The starting design is a nanobody directed at a carrier domain-containing protein from Burkholderiaceae.

Target sequence: MRQEIRDIINRAIDSQETLLPAAVDRSAGDATPIFGEGAPFDSMGLVSLIVQIEEMVESETGTAITLVSEKAMSAHRSPFATISSLGEFIESLLLEDARV

Starting design: EVQLVESGGGLVQPGGSLRLSCAASGRTDSIAHMGWFRQAPGQEREFVALIILSVDSTDYSDSAKGRFTISRDNAKNTVYLQMNSLKPEDTGVYFCAARLFYSKTYNYWGQGTQVTVSS

Residues are numbered sequentially along each chain, not by an antibody scheme. The binder's CDR2 lies against target helix residues, including Glu4, Ile5, Glu91, Leu94, Leu95 and Ala98. CDR3 reaches the target's Asp97 and the stretch from Glu58 to Gly62, where a helix runs into a loop, and His33 of CDR1 touches target Thr63 and Ala98. All structures and effects on binding described here come from computation, not experiment. Each mutant is compared with the baseline, the best design up to that point.

## Mutant 1: L50F

L50F, in CDR2, lowers predicted affinity for the target. The binder's Leu50 rests against target Ala98 and Arg99, and phenylalanine extends this contact to Leu95. However, the binder's Ile52 loses Leu95 and its Tyr106 loses a hydrogen bond to the Ala98 backbone, suggesting that the ring crowds its neighbors.

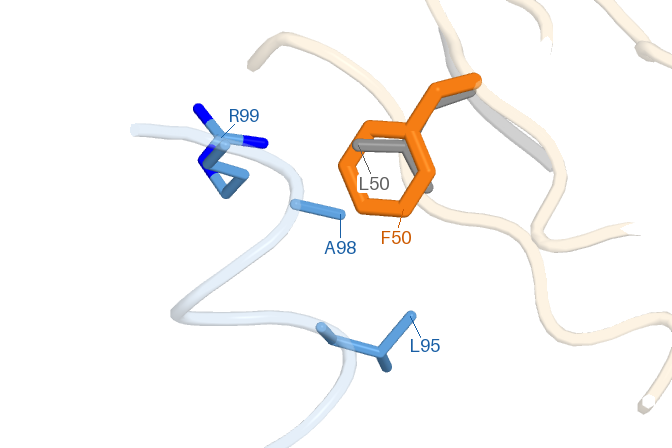
L50F beside target Leu95, Ala98 and Arg99, with the old side chain in gray, the new one in orange and target residues in blue. Only one of the repeated predictions is pictured each time, with dashes for its possible hydrogen bonds; the discussion ignores those that don't recur across predictions.

## Mutant 2: Y102G

Versus the baseline, Y102G in CDR3 is predicted to bind far worse. Tyr102 lies against target Glu58 and Gly62 and forms a backbone-to-backbone hydrogen bond with Gly62. Glycine only grazes Gly62 and loses the bond, so the ring probably helps hold the backbone in position.

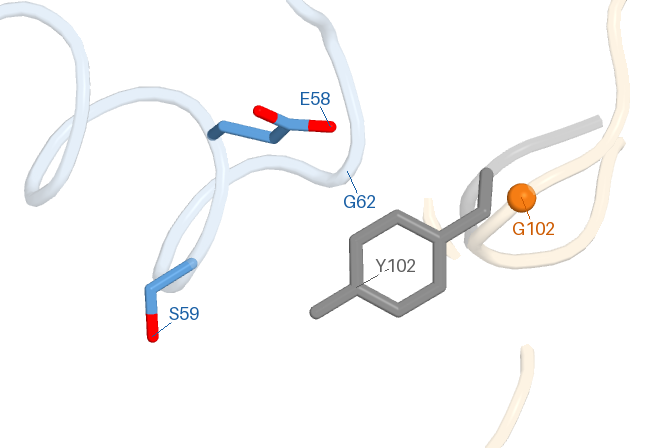
Y102G with target Glu58, Ser59 and Gly62.

## Mutant 3: Y102S

Grafting Y102S onto the baseline greatly loosens its modelled grip. Serine makes no lasting target contact, and a new hydrogen bond from binder His33 to the target's Thr61 backbone does not compensate. A small polar side chain evidently cannot replace the aromatic surface.

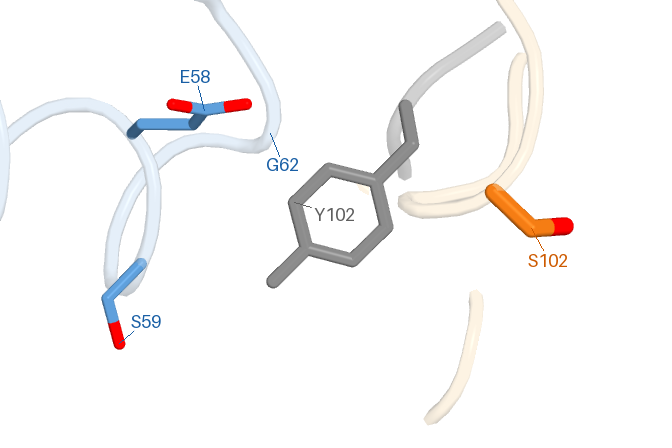
Y102S with target Glu58, Ser59 and Gly62.

## Mutant 4: D56G

The D56G mutant is expected to bind more strongly than the baseline. In CDR2, Asp56 hydrogen-bonds through its backbone to target Arg2 but places a negative charge near target Glu4. Glycine only brushes Arg2 in this model, and binder Tyr106 loses its bond to target Ala98. Relief of charge repulsion plausibly outweighs these losses, and glycine's flexibility may also suit the loop. D56G is carried forward.

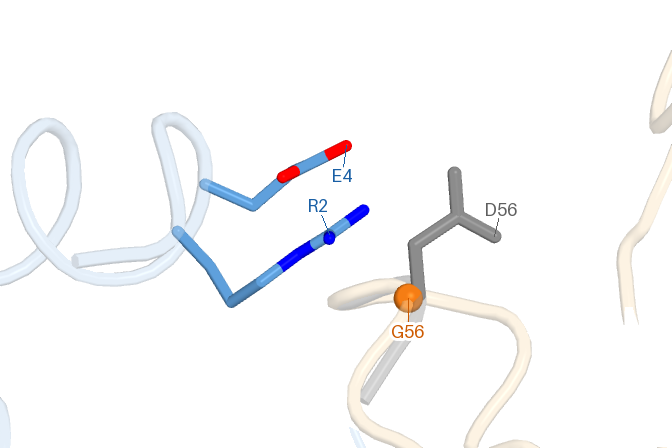
D56G with target Arg2 and Glu4.

## Mutant 5: Y102W

Relative to the new baseline, Y102W lowers predicted affinity. Tryptophan keeps both the packing on target Glu58 and Gly62 and the backbone hydrogen bond, so the contacts do not explain the decline.

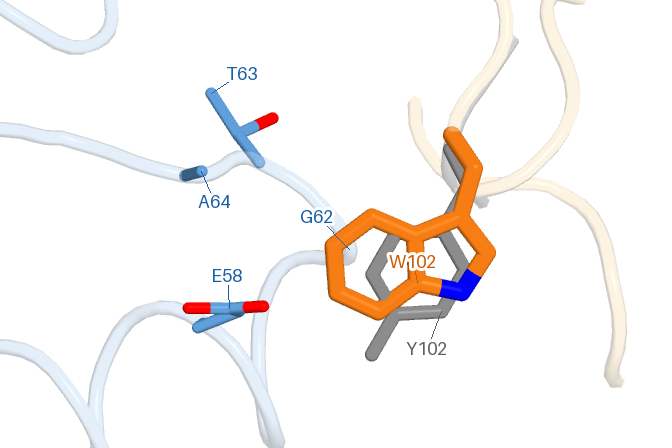
Y102W with target Glu58, Gly62, Thr63 and Ala64.

## Mutant 6: V55Q

V55Q, in CDR2, is computed to bind far worse than the baseline. Val55 sits against target Glu4 and Ile5 while its backbone hydrogen-bonds to Arg2. The mutant cannot be placed reliably on the target, so its contacts are unknown. A longer, polar side chain may be a poor match for a site suited to a compact hydrophobic one.

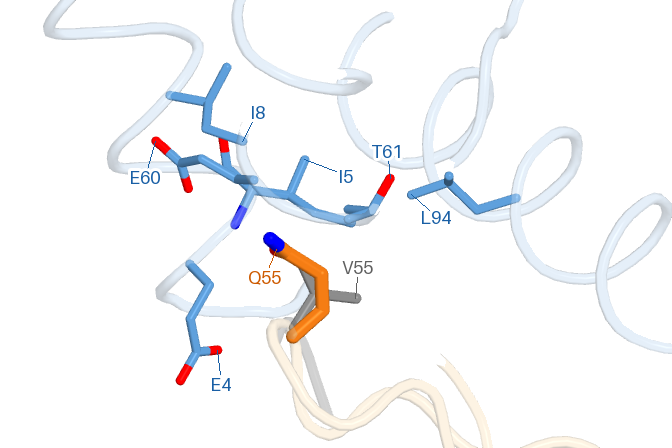
V55Q with target Glu4, Ile5, Ile8, Glu60, Thr61 and Leu94.

## Mutant 7: F101I

Introducing F101I in CDR3 loosens the predicted grip. Phe101 covers target Thr61 and Gly62, whereas isoleucine reaches only Gly62. The shorter reach probably accounts for the loss, which added packing between binder Asp59 and target Arg99 does not offset.

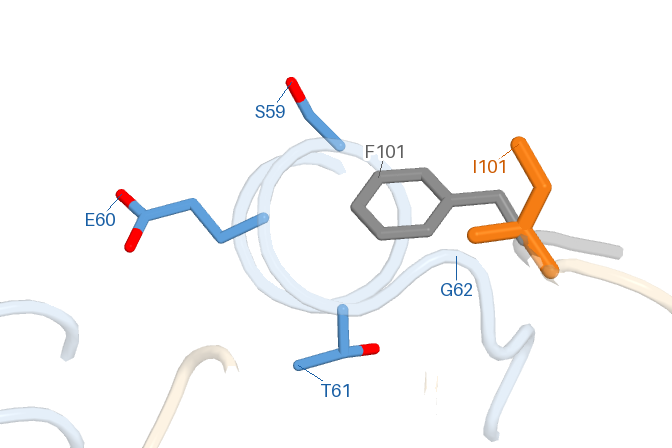
F101I with target Ser59, Glu60, Thr61 and Gly62.

## Mutant 8: S57Y

In the model, the S57Y mutant binds much less strongly than the baseline. Ser57 of CDR2 hydrogen-bonds to target Glu91 and nestles against Glu91 and Leu95. Tyrosine spreads across Arg2, Ile5, Glu91 and Leu94 but gives up the hydrogen bond, and binder Ile52 loses target Leu95. The binder's His33 and Tyr106 gain contacts, yet the broader footprint apparently cannot replace a close, specific fit.

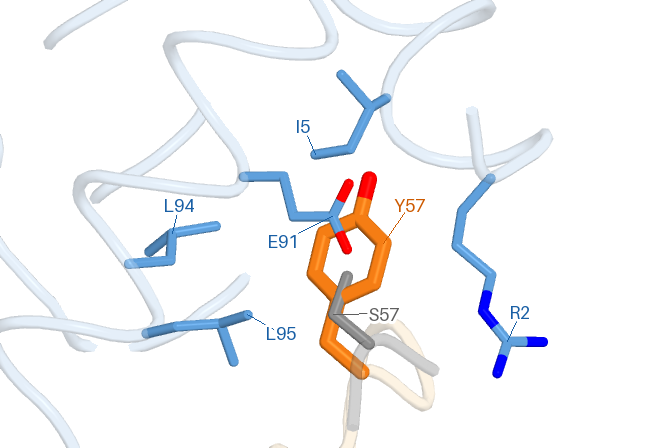
S57Y with target Arg2, Ile5, Glu91, Leu94 and Leu95.

## Mutant 9: I52V

I52V, in CDR2, reduces computed affinity. Ile52 packs into the hydrophobic patch formed by target Leu94, Leu95 and Ala98. Valine, one carbon smaller, only skims Leu95 and Ala98 and probably leaves the patch underfilled. Binder Lys104 gains a salt bridge with target Asp97, without making up the difference.

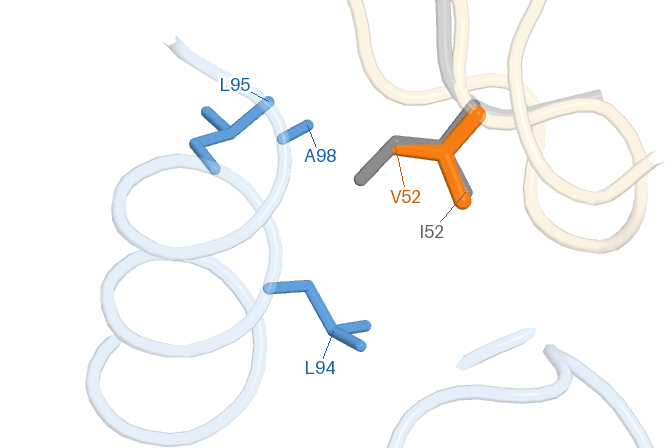
I52V with target Leu94, Leu95 and Ala98.

## Mutant 10: L50G

Versus the baseline, L50G is predicted to bind far worse. Glycine removes the side chain that meets target Ala98 and Arg99, and no dependable binding arrangement emerges. Together with L50F, this suggests that the position needs hydrophobic bulk of about leucine's size.

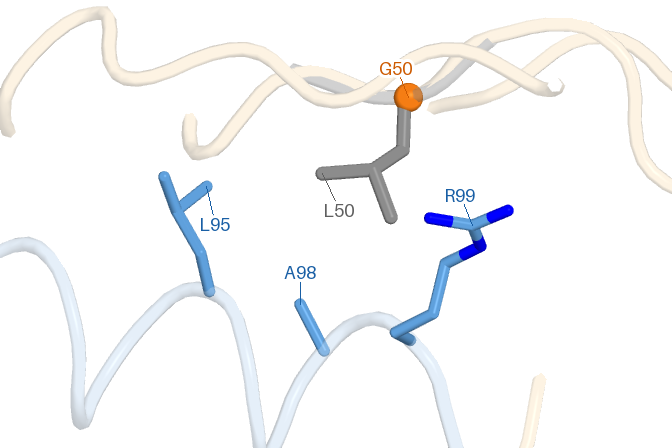
L50G laid onto the earlier design's pose, with target Leu95, Ala98 and Arg99.

## Mutant 11: F101R

Grafting F101R onto the baseline improves its modelled grip. Arginine gives up phenylalanine's contact with target Thr61, keeps Gly62 and adds a hydrogen bond to the target's Ser59 backbone. Backbone carbonyls at a helix end are good partners for a long, positively charged donor, and the acidic Glu58 and Glu60 nearby may also favor it. F101R joins D56G in the baseline.

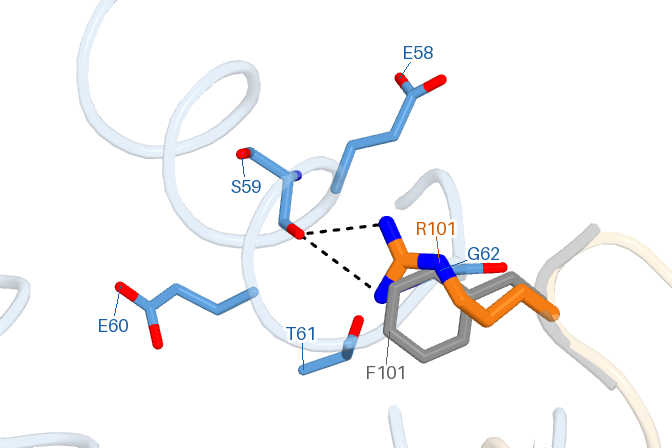
F101R with target Glu58, Ser59, Glu60, Thr61 and Gly62.

## Mutant 12: N107T

The N107T mutant is expected to bind more strongly than the baseline. Neither side chain at this CDR3 position makes steady contact with the target. Elsewhere, binder Ile52 stops packing on target Leu95, and binder Arg99 on target Asp97. The contacts do not account for the gain, which may be an indirect effect on loop shape. N107T is carried forward.

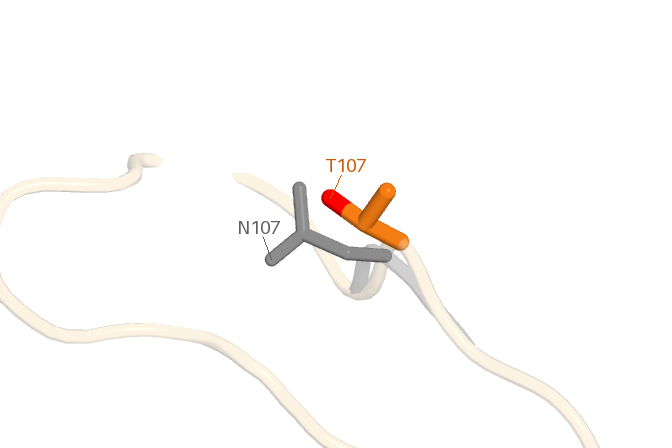
N107T, with no target residue close enough to be drawn.

## Mutant 13: L50D

Against the updated baseline, L50D sharply lowers predicted affinity. Leu50 packs on target Ala98, which aspartate hardly reaches. Binder Ile52 also loses Ala98, and Ser57 loses target Leu95. A short, charged side chain beside this nonpolar surface seems to unsettle the surrounding packing.

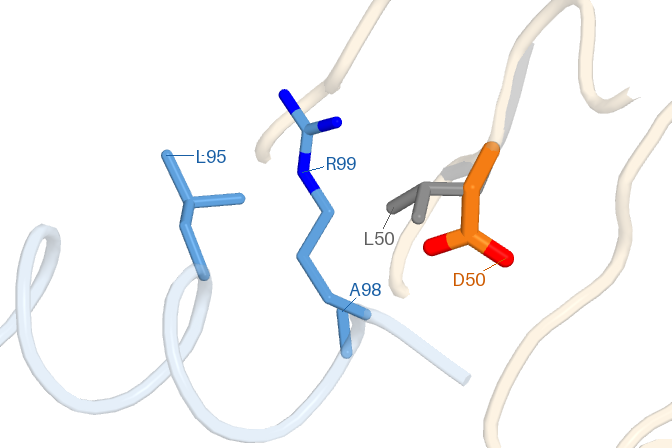
L50D with target Leu95, Ala98 and Arg99.

## Mutant 14: S54L

S54L, in CDR2, is computed to bind far worse than the baseline. Ser54 hydrogen-bonds to the backbone of target Glu60. Leucine's side chain cannot form that bond and makes only glancing contact with Glu4, Glu60 and Thr61. The lost bond is a likely cause, and binder Ile52 regaining target Leu95 does not offset it.

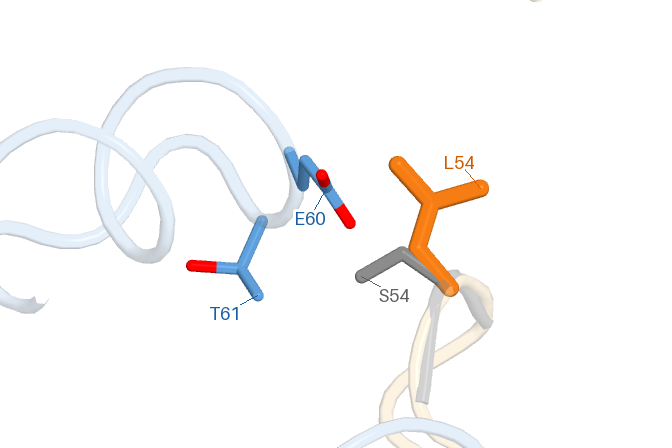
S54L with target Glu60 and Thr61.

## Mutant 15: S54E

Introducing S54E loosens the predicted grip. Glutamate lies against target Glu60 and Thr61 but also lacks serine's hydrogen bond. Binder Arg101 now bonds to the Glu60 backbone and Ile52 regains target Leu95, while Lys104 loses the salt bridge to target Asp97 that it forms in this baseline. Both substitutions at position 54 point to a need for a small hydrogen-bond donor.

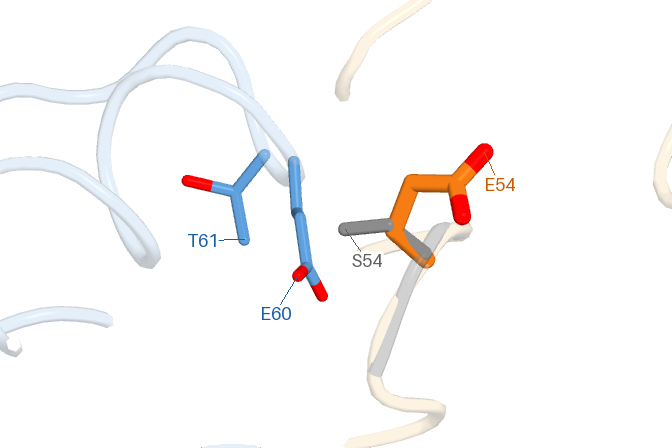
S54E with target Glu60 and Thr61.

## Mutant 16: R101L

In the model, the R101L mutant binds much less strongly than the baseline. Leucine retains the contact with target Gly62 but cannot hydrogen-bond to the Ser59 backbone. As with isoleucine, touching Gly62 alone appears insufficient.

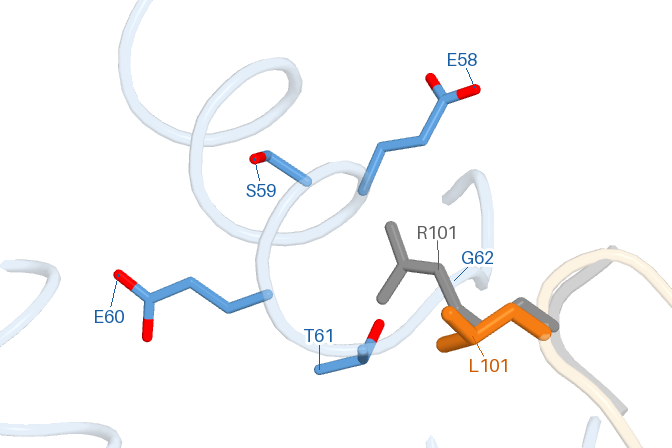
R101L with target Glu58, Ser59, Glu60, Thr61 and Gly62.

## Mutant 17: G56L

G56L lowers computed affinity. In this baseline Gly56 makes the backbone hydrogen bond to target Arg2, and leucine keeps it while adding contact with Glu4. Binder Ile52 regains target Leu95, but the salt bridges from framework Arg72 to target Glu4 and from Lys104 to target Asp97 disappear. Since both aspartate and leucine fare worse than glycine, the space beside Glu4 seems best left open.

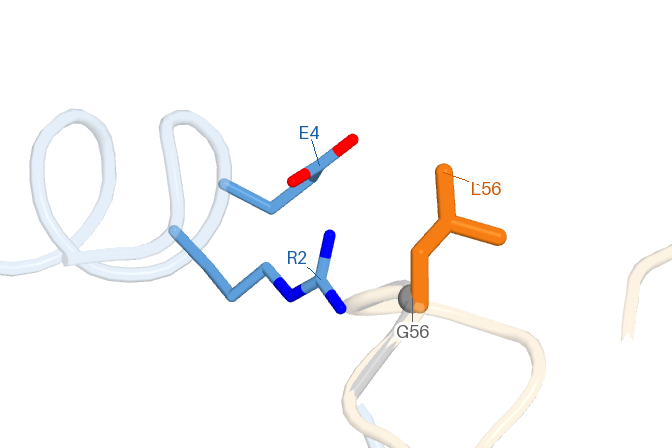
G56L with target Arg2 and Glu4.

## Mutant 18: I52T

Versus the baseline, I52T is predicted to bind far worse. Ile52 packs on target Leu94 and Ala98, while threonine makes only slight contact with Leu95 and Ala98. The binder's His33, Val55 and Asp59 gain contacts, but its Arg72 and Lys104 lose their salt bridges. Threonine likely repeats valine's shortfall in size and adds a hydroxyl ill-suited to the hydrophobic patch.

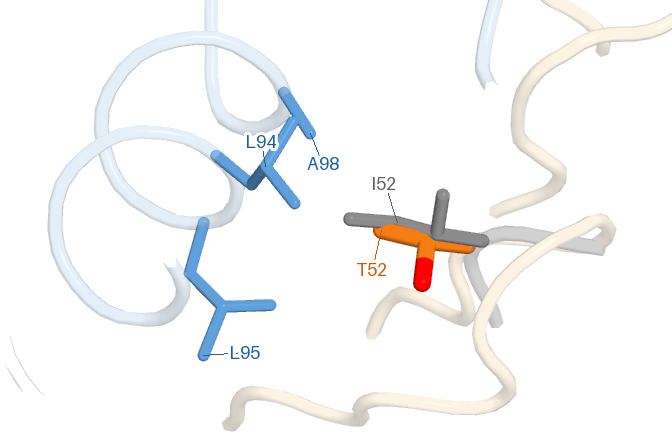
I52T with target Leu94, Leu95 and Ala98.

## Mutant 19: R101F

Grafting R101F onto the baseline loosens its modelled grip. The original phenylalanine again covers target Thr61 and Gly62, but the bond to the Ser59 backbone is gone. Binder Tyr102 gains a hydrogen bond to target Glu58 and Ile52 regains Leu95, yet the result still supports arginine's polar contact over aromatic packing.

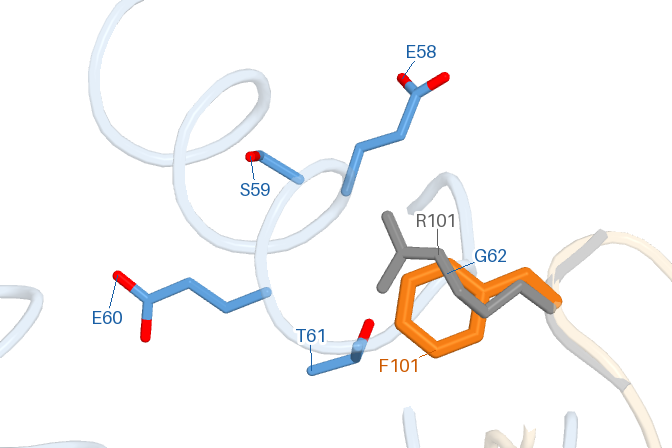
R101F with target Glu58, Ser59, Glu60, Thr61 and Gly62.

## Final design

The best design carries D56G, F101R and N107T. It is predicted to bind far better than the starting design, with a confidently modelled interface.

Final sequence: EVQLVESGGGLVQPGGSLRLSCAASGRTDSIAHMGWFRQAPGQEREFVALIILSVGSTDYSDSAKGRFTISRDNAKNTVYLQMNSLKPEDTGVYFCAARLRYSKTYTYWGQGTQVTVSS

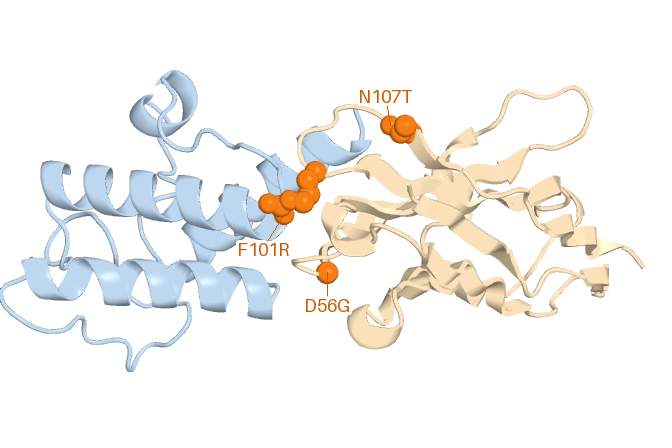
The final complex, with the target in pale blue, the binder in pale orange and the side chains that differ from the start as orange spheres.

## What the target wants from a binder

The predictions favor closely fitted aliphatic side chains in CDR2: Leu50 on target Ala98, Ile52 on Leu94 and Ala98, and Val55 on Glu4 and Ile5. Between them, the binder does best with small residues: Ser54 and Ser57 to hydrogen-bond with the target's Glu60 backbone and Glu91, and Gly56 beside target Arg2 and Glu4.

In CDR3, they favor a long, positive hydrogen-bond donor, Arg101, at the target's Ser59 backbone, and Tyr102 against Glu58 and Gly62. Thr107 is preferred to asparagine without a direct contact. Salt bridges complete the modelled interface, from binder Arg72 to target Glu4, from binder Arg99 and Lys104 to target Asp97, and from binder Asp59 to target Arg99, although no mutant tests these residues directly.

The predictions disfavor smaller or polar side chains at binder positions 50 and 52, a long polar one at 55, aliphatic ones at 101, and small ones at 102. They also disfavor negative charge at 56 and added bulk at 50, 54, 56, 57 and 102, even where the larger residue touches more of the target.